# Shaping a nanobody against a Pseudomonadota phosphohydrolase

The surface covered by the nanobody consisted of several helices and an adjoining loop of the target, a phosphohydrolase from Pseudomonadota. It presented a mixture of acidic, basic and hydrophobic side chains. All structures and binding outcomes described here were predicted by computation, and none came from an assay.

Target sequence: MLELITPTQNILPSFAERLEIFRHQAAGLACIRRWNGACEVTVAQHCVQACDLASSQAAGYALIHDIEEFDTGDIITPVKNTLRRLGVWQRFETEIVLPIRRHFTLLAGLDWPWPQAVLHEVHEIDQRLKATEYRDCVDPSLVRLSAGDLAKPFDEYMLPWSATKAERVFMDRARRVLPALGGCDAG

Starting nanobody: QVQLVETGGGLVQPGGSLRLSCTASGFTFGDYSMNWVRQAPGKGLEWLSRIIGEGGLIKYADSVKGRFTISRDNAKNTLYLQMNSLQPDDTAVYFCARGKEPIRGYSDDLASWGQGTQVTVSS

Structure prediction before any mutation:
Amino acid sequence: MLELITPTQNILPSFAERLEIFRHQAAGLACIRRWNGACEVTVAQHCVQACDLASSQAAGYALIHDIEEFDTGDIITPVKNTLRRLGVWQRFETEIVLPIRRHFTLLAGLDWPWPQAVLHEVHEIDQRLKATEYRDCVDPSLVRLSAGDLAKPFDEYMLPWSATKAERVFMDRARRVLPALGGCDAG
Amino acid sequence: QVQLVETGGGLVQPGGSLRLSCTASGFTFGDYSMNWVRQAPGKGLEWLSRIIGEGGLIKYADSVKGRFTISRDNAKNTLYLQMNSLQPDDTAVYFCARGKEPIRGYSDDLASWGQGTQVTVSS
């Protein structure tokens, strides 16, 4: 998808349309490898694992926390840090990342803005998963990051999934933790 | 309610292999961490391994790392433990156990247990 999702359409998607939208996102995220391609773990797997490690309050938010990467790709920490030093990261975030996150948060039937406790929990899990990915799945010859800049990894060793598995499990989780996809179709 | 049933134990010679299975019912299997624990004669419980989600996150105790392999098939509600290079010290009753909560494996509390399967390693 070459253009950002716009809020100019006020049509409320049906349950079936929401399922297709999220299936499309899952398929795309399953094709994006973490660490600018230096890691065999996909963004879809990363999101599923964040969901599975989160509290029940945060699980749906964790699942979608990187959904904008369908449009932006995976932006590794050294690039984010450089954008911060150049004074442009906050504007990129407010103009690109957050509008996409808001759109999918609302489509998922979740609250916007995200509750503060959720933001903190998802951030902590994301940082620890990133460290775990670096330890277990990143070829160090392909990454210029100092390991000392990472959070404490999880004790568990990380095993990459195929893109097909990542997509399937993402959708399974979406149906279970996203209110708009797990609701009763009472009409 | 929650049921966990271990199978596959038996008698094996040192250096041999066994594969244990644990069939689960009464809960959404894929949402919980699954664990193997053993109890040797006259000793306490020893945690051996944990697998989270669809098998993307796995941990082993040092005593079994490299010899034992945990896996799960969430479509079949089944947890596995492949045990290779078995030694007499591996003689124990082996239990599968479910984590207390589906979302955080860090409490590490084990809430539901099987009846166990006997593994005996002797010449």
């Amino acid at each position: 998808m070459l253009e950002l999702i716009t809020p100019t359409q006020n049509i409320l998607p049906s349950f079936a349309e929401r399922l297709e939208i999220f299936r499309h996102q899952a398929a795309g995220l399953a094709c994006i490898r973490r660490w600018n391609g230096a890691c065999e773990v996909t963004v879809a797997q990363h999101c599923v694992q964040a969901c599975d490690l989160a509290s029940s309050q945060a699980a749906g938010y964790a699942l979608i926390h990187d959904i904008e990467e369908f449009d932006t790709g995976d932006i590794i920490t050294p690039v984010k840090n450089t954008l911060r030093r150049l004074g442009v990261w906050q504007r990129f975030e407010t103009e690109i990342v957050l509008p996409i996150r808001r759109h999918f948060t609302l489509l998922a039937g979740l609250d916007w803005p995200w509750p503060q406790a959720v933001l903190h929990e998802v951030h902590e899990i994301d940082q620890r998963l990133k460290a775990t990915e670096y330890r277990d799945c990143v070829d160090p010859s392909l990454v210029r990051l100092s390991a000392g800049d990472l959070a404490k990894p999880f004790d568990e060793y990380m095993l990459p999934w195929s893109a097909t598995k990542a997509e399937r499990v993402f959708m399974d989780r979406a149906r279970r933790v996203l209110p708009a996809l797990g609701g009763c179709d009472a009409g | 309610q929650v049921q966990l049933v271990e199978t596959g134990g038996g008698l094996v010679q040192p250096g041999g292999s066994l594969r244990l299975s644990c069939t689960a019912s009464g809960f959404t299997f894929g949402d919980y961490s699954m664990n193997w624990v053993r109890q040797a004669p006259g000793k306490g419980l020893e945690w051996l391994s944990r697998i989270i989600g669809e098998g993307g996150l796995i941990k082993y105790a040092d005593s079994v790392k490299g010899r034992f392999t945990i896996s799960r098939d969430n479509a079949k509600n089944t947890l596995y433990l492949q045990m290779n290079s078995l030694q007499p010290d591996d003689t124990a009753v082996y239990f599968c156990a479910r984590g207390k909560e589906p979302i955080r494996g860090y409490s590490d509390d084990l809430a539901s247990w099987g009846q166990g399967t006997q593994v005996t390693v002797s010449s």

Residues were numbered sequentially along each chain, without an antibody numbering scheme, and every change was made in the binder.

## 1. R50K, E54W and K59R

The first design altered CDR2, where Arg50, Glu54 and Lys59 formed salt bridges with the target's Glu156, Arg173 and Asp155, respectively. Together, R50K, E54W and K59R were predicted to be tolerated without benefit, so the starting design was kept.

Lys50 and Arg59 both paired with target Glu156. Trp54 gave up the salt bridge but still lay against target Trp161 and Val169, while binder Asp31 picked up Arg173. Conserved positive charges and this replacement pairing may have kept the balance.

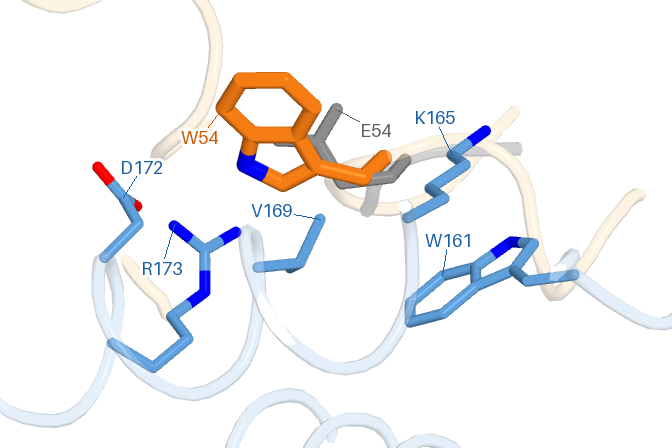
E54W near target Trp161, Val169 and Arg173, with the old side chain in gray, the new one in orange and target residues in blue. The close-ups each come from a single predicted structure, whose polar contacts are dashed; a bond that most other predictions lack is treated as absent in the text.

## 2. I58H

Binder Ile58, which shared a backbone hydrogen bond with target Tyr157 and rested against Leu159, became histidine. The calculation disfavored the change, and it was dropped.

His58 kept both interactions and also leaned on Tyr157, so the contacts did not explain the loss. Possibly a polar ring suited the neighborhood of Leu159 less well than an aliphatic side chain.

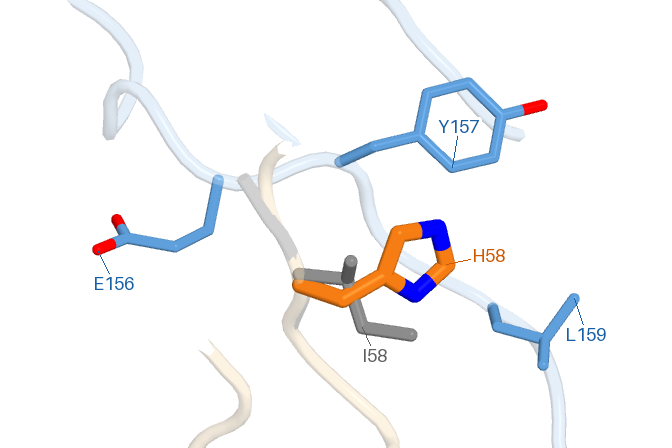
I58H beside target Glu156, Tyr157 and Leu159.

## 3. R50S and K59S

Serines replaced binder Arg50 and Lys59, the partners of target Glu156 and Asp155. The result was a large predicted loss.

The binder could no longer be placed reliably on the target. Since exchanging lysine and arginine had been tolerated in design 1, positive charge facing this acidic loop probably mattered, although neither position was tested alone.

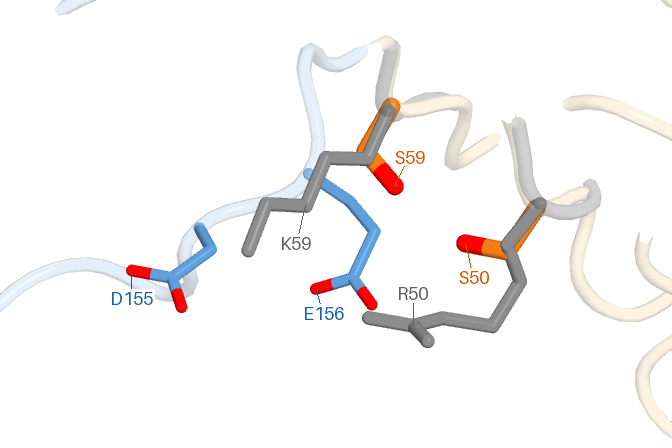
R50S and K59S opposite target Asp155 and Glu156.

## 4. D31Y, G56P and Y106F

This design changed a residue in each CDR. Binder Asp31 had paired with target Arg176, Gly56 had bonded to the backbone of Leu159, and Tyr106 had lain against Phe154. The combination was predicted to be severely damaging.

No trustworthy model of the complex emerged. Proline lacks an amide hydrogen and restricts the backbone, so it may have disrupted the bond to Leu159, but the other changes could also have contributed.

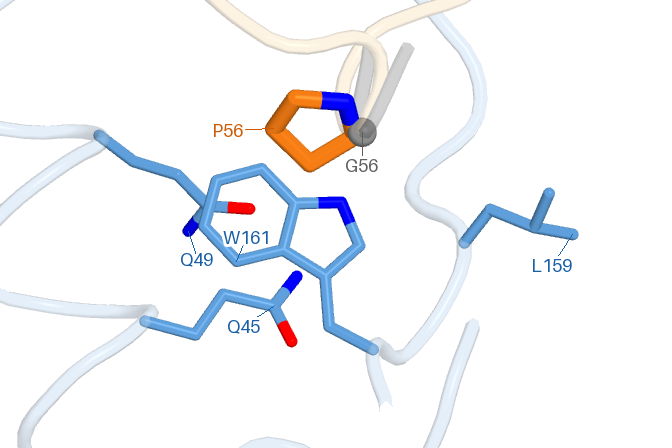
G56P with target Gln45, Gln49, Leu159 and Trp161.

## 5. I103G and Y106Q

In CDR3, Ile103 contacted target Ala54, Ser55 and Ser56, and Tyr106 contacted Phe154. Replacing them with glycine and glutamine gave a predicted gain, making this the best design so far.

Gly103 only grazed target Asp52, Leu53 and Ala54, and Gln106 had no consistent partner. New contacts at these positions therefore did not account for the gain. Removing bulk may have let the loop settle more comfortably.

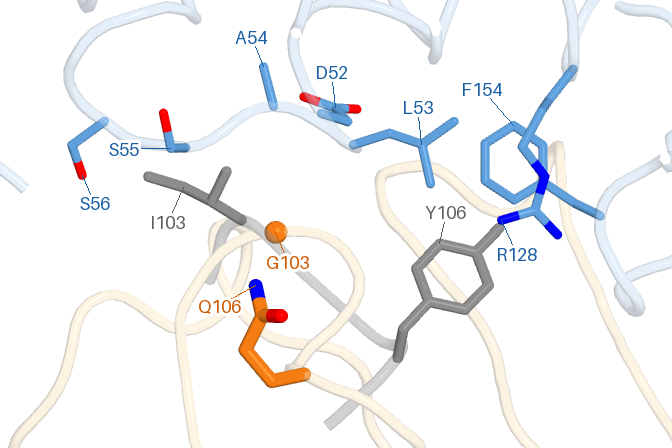
I103G and Y106Q near target Asp52 to Ser56, Arg128 and Phe154.

## 6. L57M

Binder Leu57 sat among the target's Gln49, Leu53, Glu156 and Met158. Methionine in its place was computed to be neutral, and design 5 remained the best so far.

Met57 retained those neighbors and also reached target Leu129 and Phe154. The cost of ordering a more flexible side chain may have offset its longer reach.

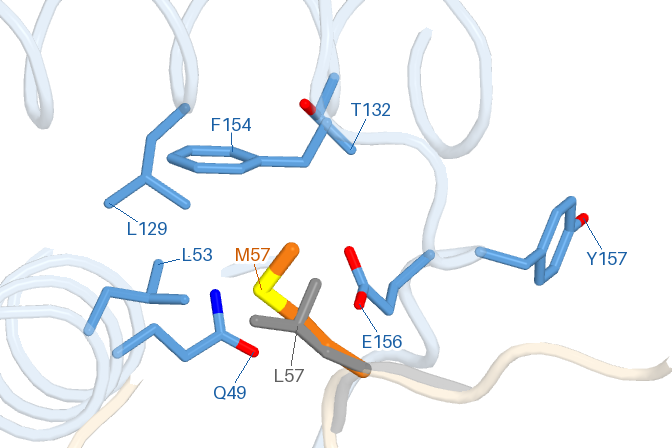
L57M among target Gln49, Leu53, Leu129, Phe154 and Glu156.

## 7. R50E, G56N and G103R

Before these changes, binder Arg50 paired with target Glu156, Gly56 bonded to the Leu159 backbone, and Gly103 skimmed Asp52 to Ala54. The set was expected to hurt binding and was not retained.

Asn56 kept the backbone bond and added a hydrogen bond to target Gln49, while Arg103 formed a salt bridge with target Asp185. However, binder Glu50 now faced Glu156, and binder Glu54 lay near target Asp172. Repulsion between these acids plausibly outweighed the additions.

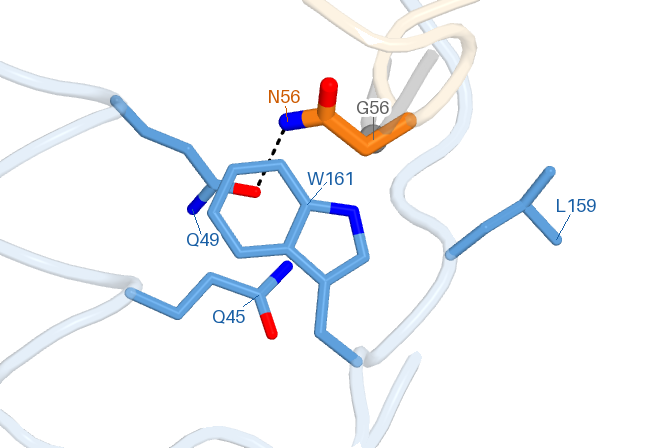
G56N beside target Gln45, Gln49, Leu159 and Trp161.

## 8. I52F

Phenylalanine replaced binder Ile52, which touched target Leu53 and Glu156. This change was predicted to be advantageous, and it joined I103G and Y106Q in the best design so far.

Phe52 extended the contact to target Asp52. Nearby, target Arg173 exchanged binder Glu54 for a salt bridge with Asp31 and a backbone hydrogen bond with Gly30, while Glu54 gained a backbone hydrogen bond to target Trp161. The ring probably filled the space better and encouraged this rearrangement.

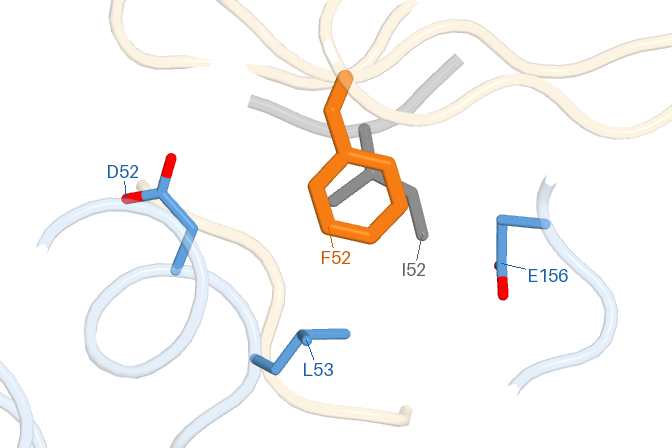
I52F against target Asp52, Leu53 and Glu156.

## 9. G55Q, P102V and G105N

Binder Gly55 lightly touched target Leu159 and Trp161, Pro102 rested on Arg176, and Gly105 bonded to the backbone of Asp52. Changing all three was strongly disfavored by the calculation.

Gln55 made a backbone hydrogen bond to Trp161, but Val102 moved to Asp52 and Asn105 merely brushed target Ser56. The hydrogen bonds and salt bridge gained in design 8 disappeared. Glycine and proline strongly influence loop shape, so altered backbone geometry was a likely cause.

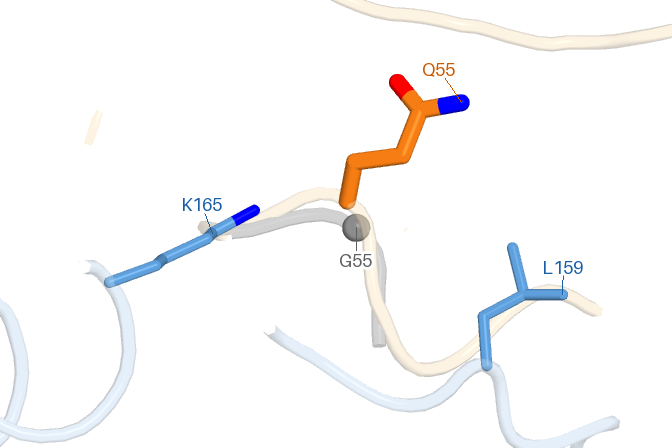
G55Q near target Leu159 and Lys165.

## 10. L57M alongside Phe52

L57M was next made in design 8, where binder Leu57 still contacted target Gln49, Leu53, Glu156 and Met158. It was computed to be unfavorable and was set aside.

Met57 reached target Leu129 and Phe154 but left Leu53. Binder Phe52 also lost target Asp52, and Gly30 lost its bond to Arg173. The contrast with design 6 suggested that the effect of methionine depended on its neighbors.

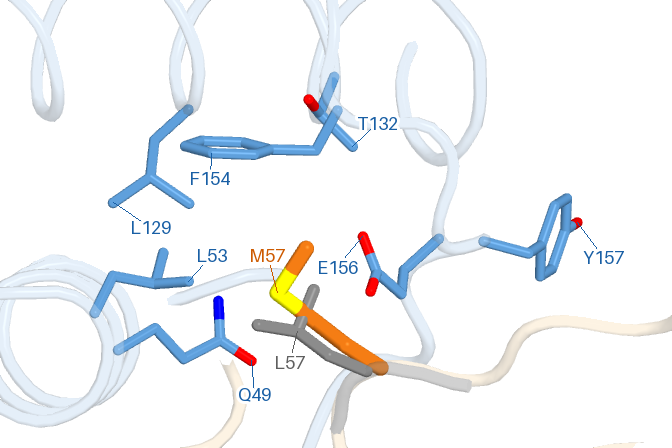
L57M with target Gln49, Leu53, Leu129 and Phe154.

## 11. L57M, R104G and S107N

Here the same replacement of Leu57 came with two changes in CDR3, where Arg104 scarcely reached target Asp52 and Ser107 had no regular partner. The calculation favored this combination over design 8, and it became the best design so far.

Met57 now touched target Leu53 as well as Leu129 and Phe154. Gly104 and Asn107 added no contacts themselves, but binder Gln106 settled against Leu53 and Phe154. Because L57M alone had been unfavorable, one or both CDR3 changes presumably made the difference, perhaps by letting the loop move closer.

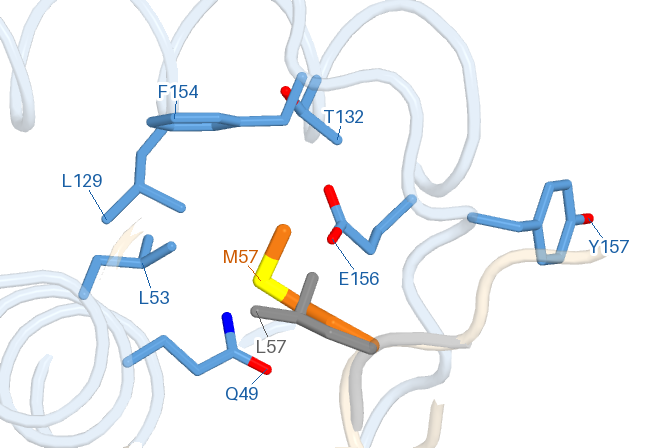
L57M surrounded by target Gln49, Leu53, Leu129, Phe154 and Glu156.

## 12. R50Y, F52R and G103K

In design 11, binder Arg50 paired with target Glu156, Phe52 covered Asp52, Leu53 and Glu156, and Gly103 lay at the fringe of Asp52 and Arg176. A large predicted loss followed their replacement.

The position of the binder became uncertain, leaving no new contacts to interpret. Removing a salt bridge and a well-fitting ring together was a plausible cause.

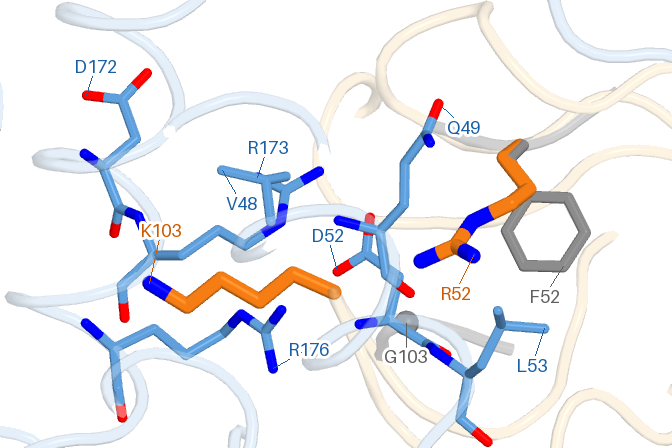
F52R and G103K, with the variant overlaid on the earlier design's pose, near target Asp52, Leu53, Arg173 and Arg176.

## 13. F52W and G53D

Binder Phe52, lying on target Asp52, Leu53 and Glu156, became tryptophan, and Gly53, in faint contact with Arg173, became aspartate. The pair was expected to hurt binding substantially.

Trp52 kept the same partners. Asp53 formed a salt bridge with Arg173 but approached the like charge of target Asp52. Meanwhile, binder Gly30 and Asp31 lost Arg173, and Arg50 lost Glu156. The new acid may have competed with CDR1, or the larger ring may have displaced its neighbors.

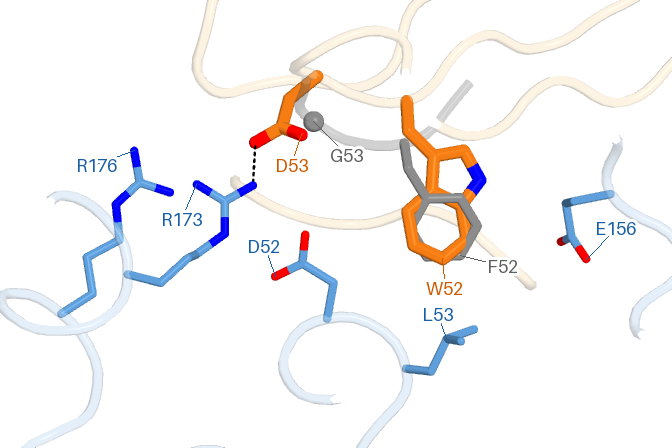
F52W and G53D beside target Asp52, Leu53, Glu156 and Arg173.

## 14. G56W and Q106N

Binder Gly56 bonded to the backbone of target Leu159. Gln106 bonded to the target's Leu53 backbone and to Glu124, while lying against Leu53 and Phe154. G56W with Q106N was computed to be highly unfavorable.

No dependable binding arrangement was found. Tryptophan may have been too large for a site that had accommodated asparagine in design 7, and the shorter Asn106 may have fallen short of Glu124.

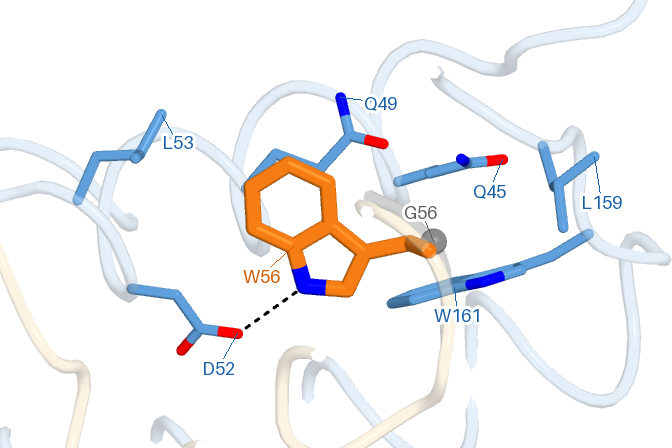
G56W near target Gln49, Leu53, Leu159 and Trp161.

## 15. Y32V and G105F

Binder Tyr32 had no persistent contact, whereas Gly105 shared a backbone hydrogen bond with target Asp52. Valine and phenylalanine at these positions were predicted to be very damaging.

Val32 remained without a partner, and Phe105 lay against target Leu53, Glu124, Ile125, Arg128 and Phe154. Yet the bond to Asp52 was gone, and binder Glu54 lost its bond to target Trp161 and its salt bridge with Lys165. Fitting the ring in probably shifted the binder, although Y32V could have played a part.

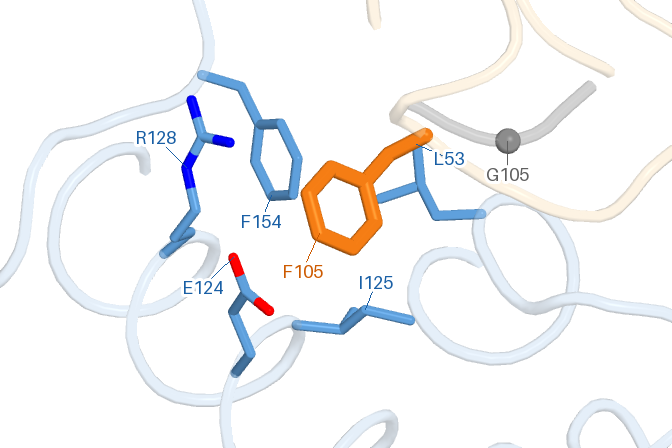
G105F, with the old binder overlaid on the new pose, among target Leu53, Glu124, Ile125, Arg128 and Phe154.

## 16. E54W and M57T

Binder Glu54 engaged target Trp161, Lys165 and Val169, and Met57 nestled among Gln49, Leu53, Leu129, Phe154 and Glu156. The calculation heavily disfavored replacing them with tryptophan and threonine.

The complex could not be modelled with confidence. E54W had been tolerated in design 1, which cast suspicion on the short, polar Thr57, but that earlier design had a different background.

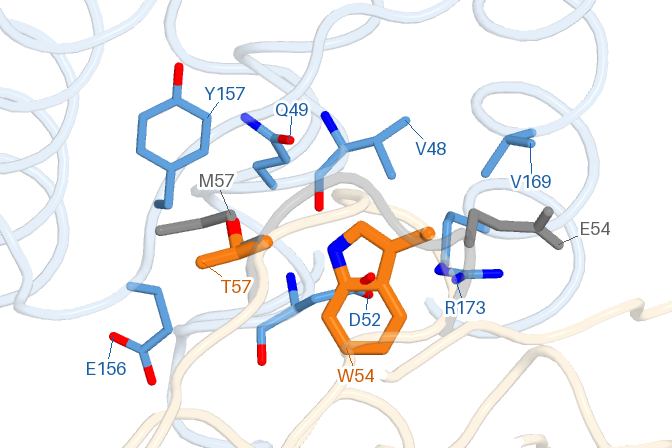
E54W and M57T, with the variant overlaid on the earlier design's pose, near target Gln49, Glu156, Val169 and Arg173.

## The final design and the target's preferences

Design 11 was the best overall, with a large predicted gain over the start. It carried I52F, L57M, I103G, R104G, Y106Q and S107N.

Final nanobody: QVQLVETGGGLVQPGGSLRLSCTASGFTFGDYSMNWVRQAPGKGLEWLSRIFGEGGMIKYADSVKGRFTISRDNAKNTLYLQMNSLQPDDTAVYFCARGKEPGGGQNDDLASWGQGTQVTVSS

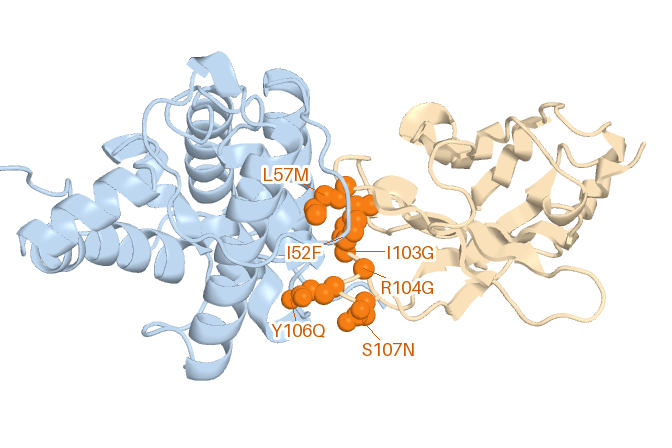
The final complex, with the target in pale blue, the binder in pale orange and side chains that differ from the start as orange spheres.

The predictions favored an interface centered on CDR2. Basic side chains at binder positions 50 and 59 faced target Glu156 and Asp155, while Gly56 and Ile58 bonded to the backbone of the same loop. Phenylalanine was preferred to isoleucine at position 52, and position 57 suited leucine or methionine, depending on its neighbors. Binder Glu54 paired with target Lys165, and Asp31 with Arg173 and Arg176. In CDR3, the favored combination was glycine at positions 103 to 105 followed by Gln106, which brought the backbone against target Asp52 and Leu53.

The calculation disfavored histidine at binder position 58, along with designs that removed the positive charge at 50, replaced Gly56 or Gly105, or placed an acid at 53 or threonine at 57. Except for His58, these warnings came from combined changes. Overall, added contacts were not expected to help when they displaced the existing backbone bonds and salt bridges.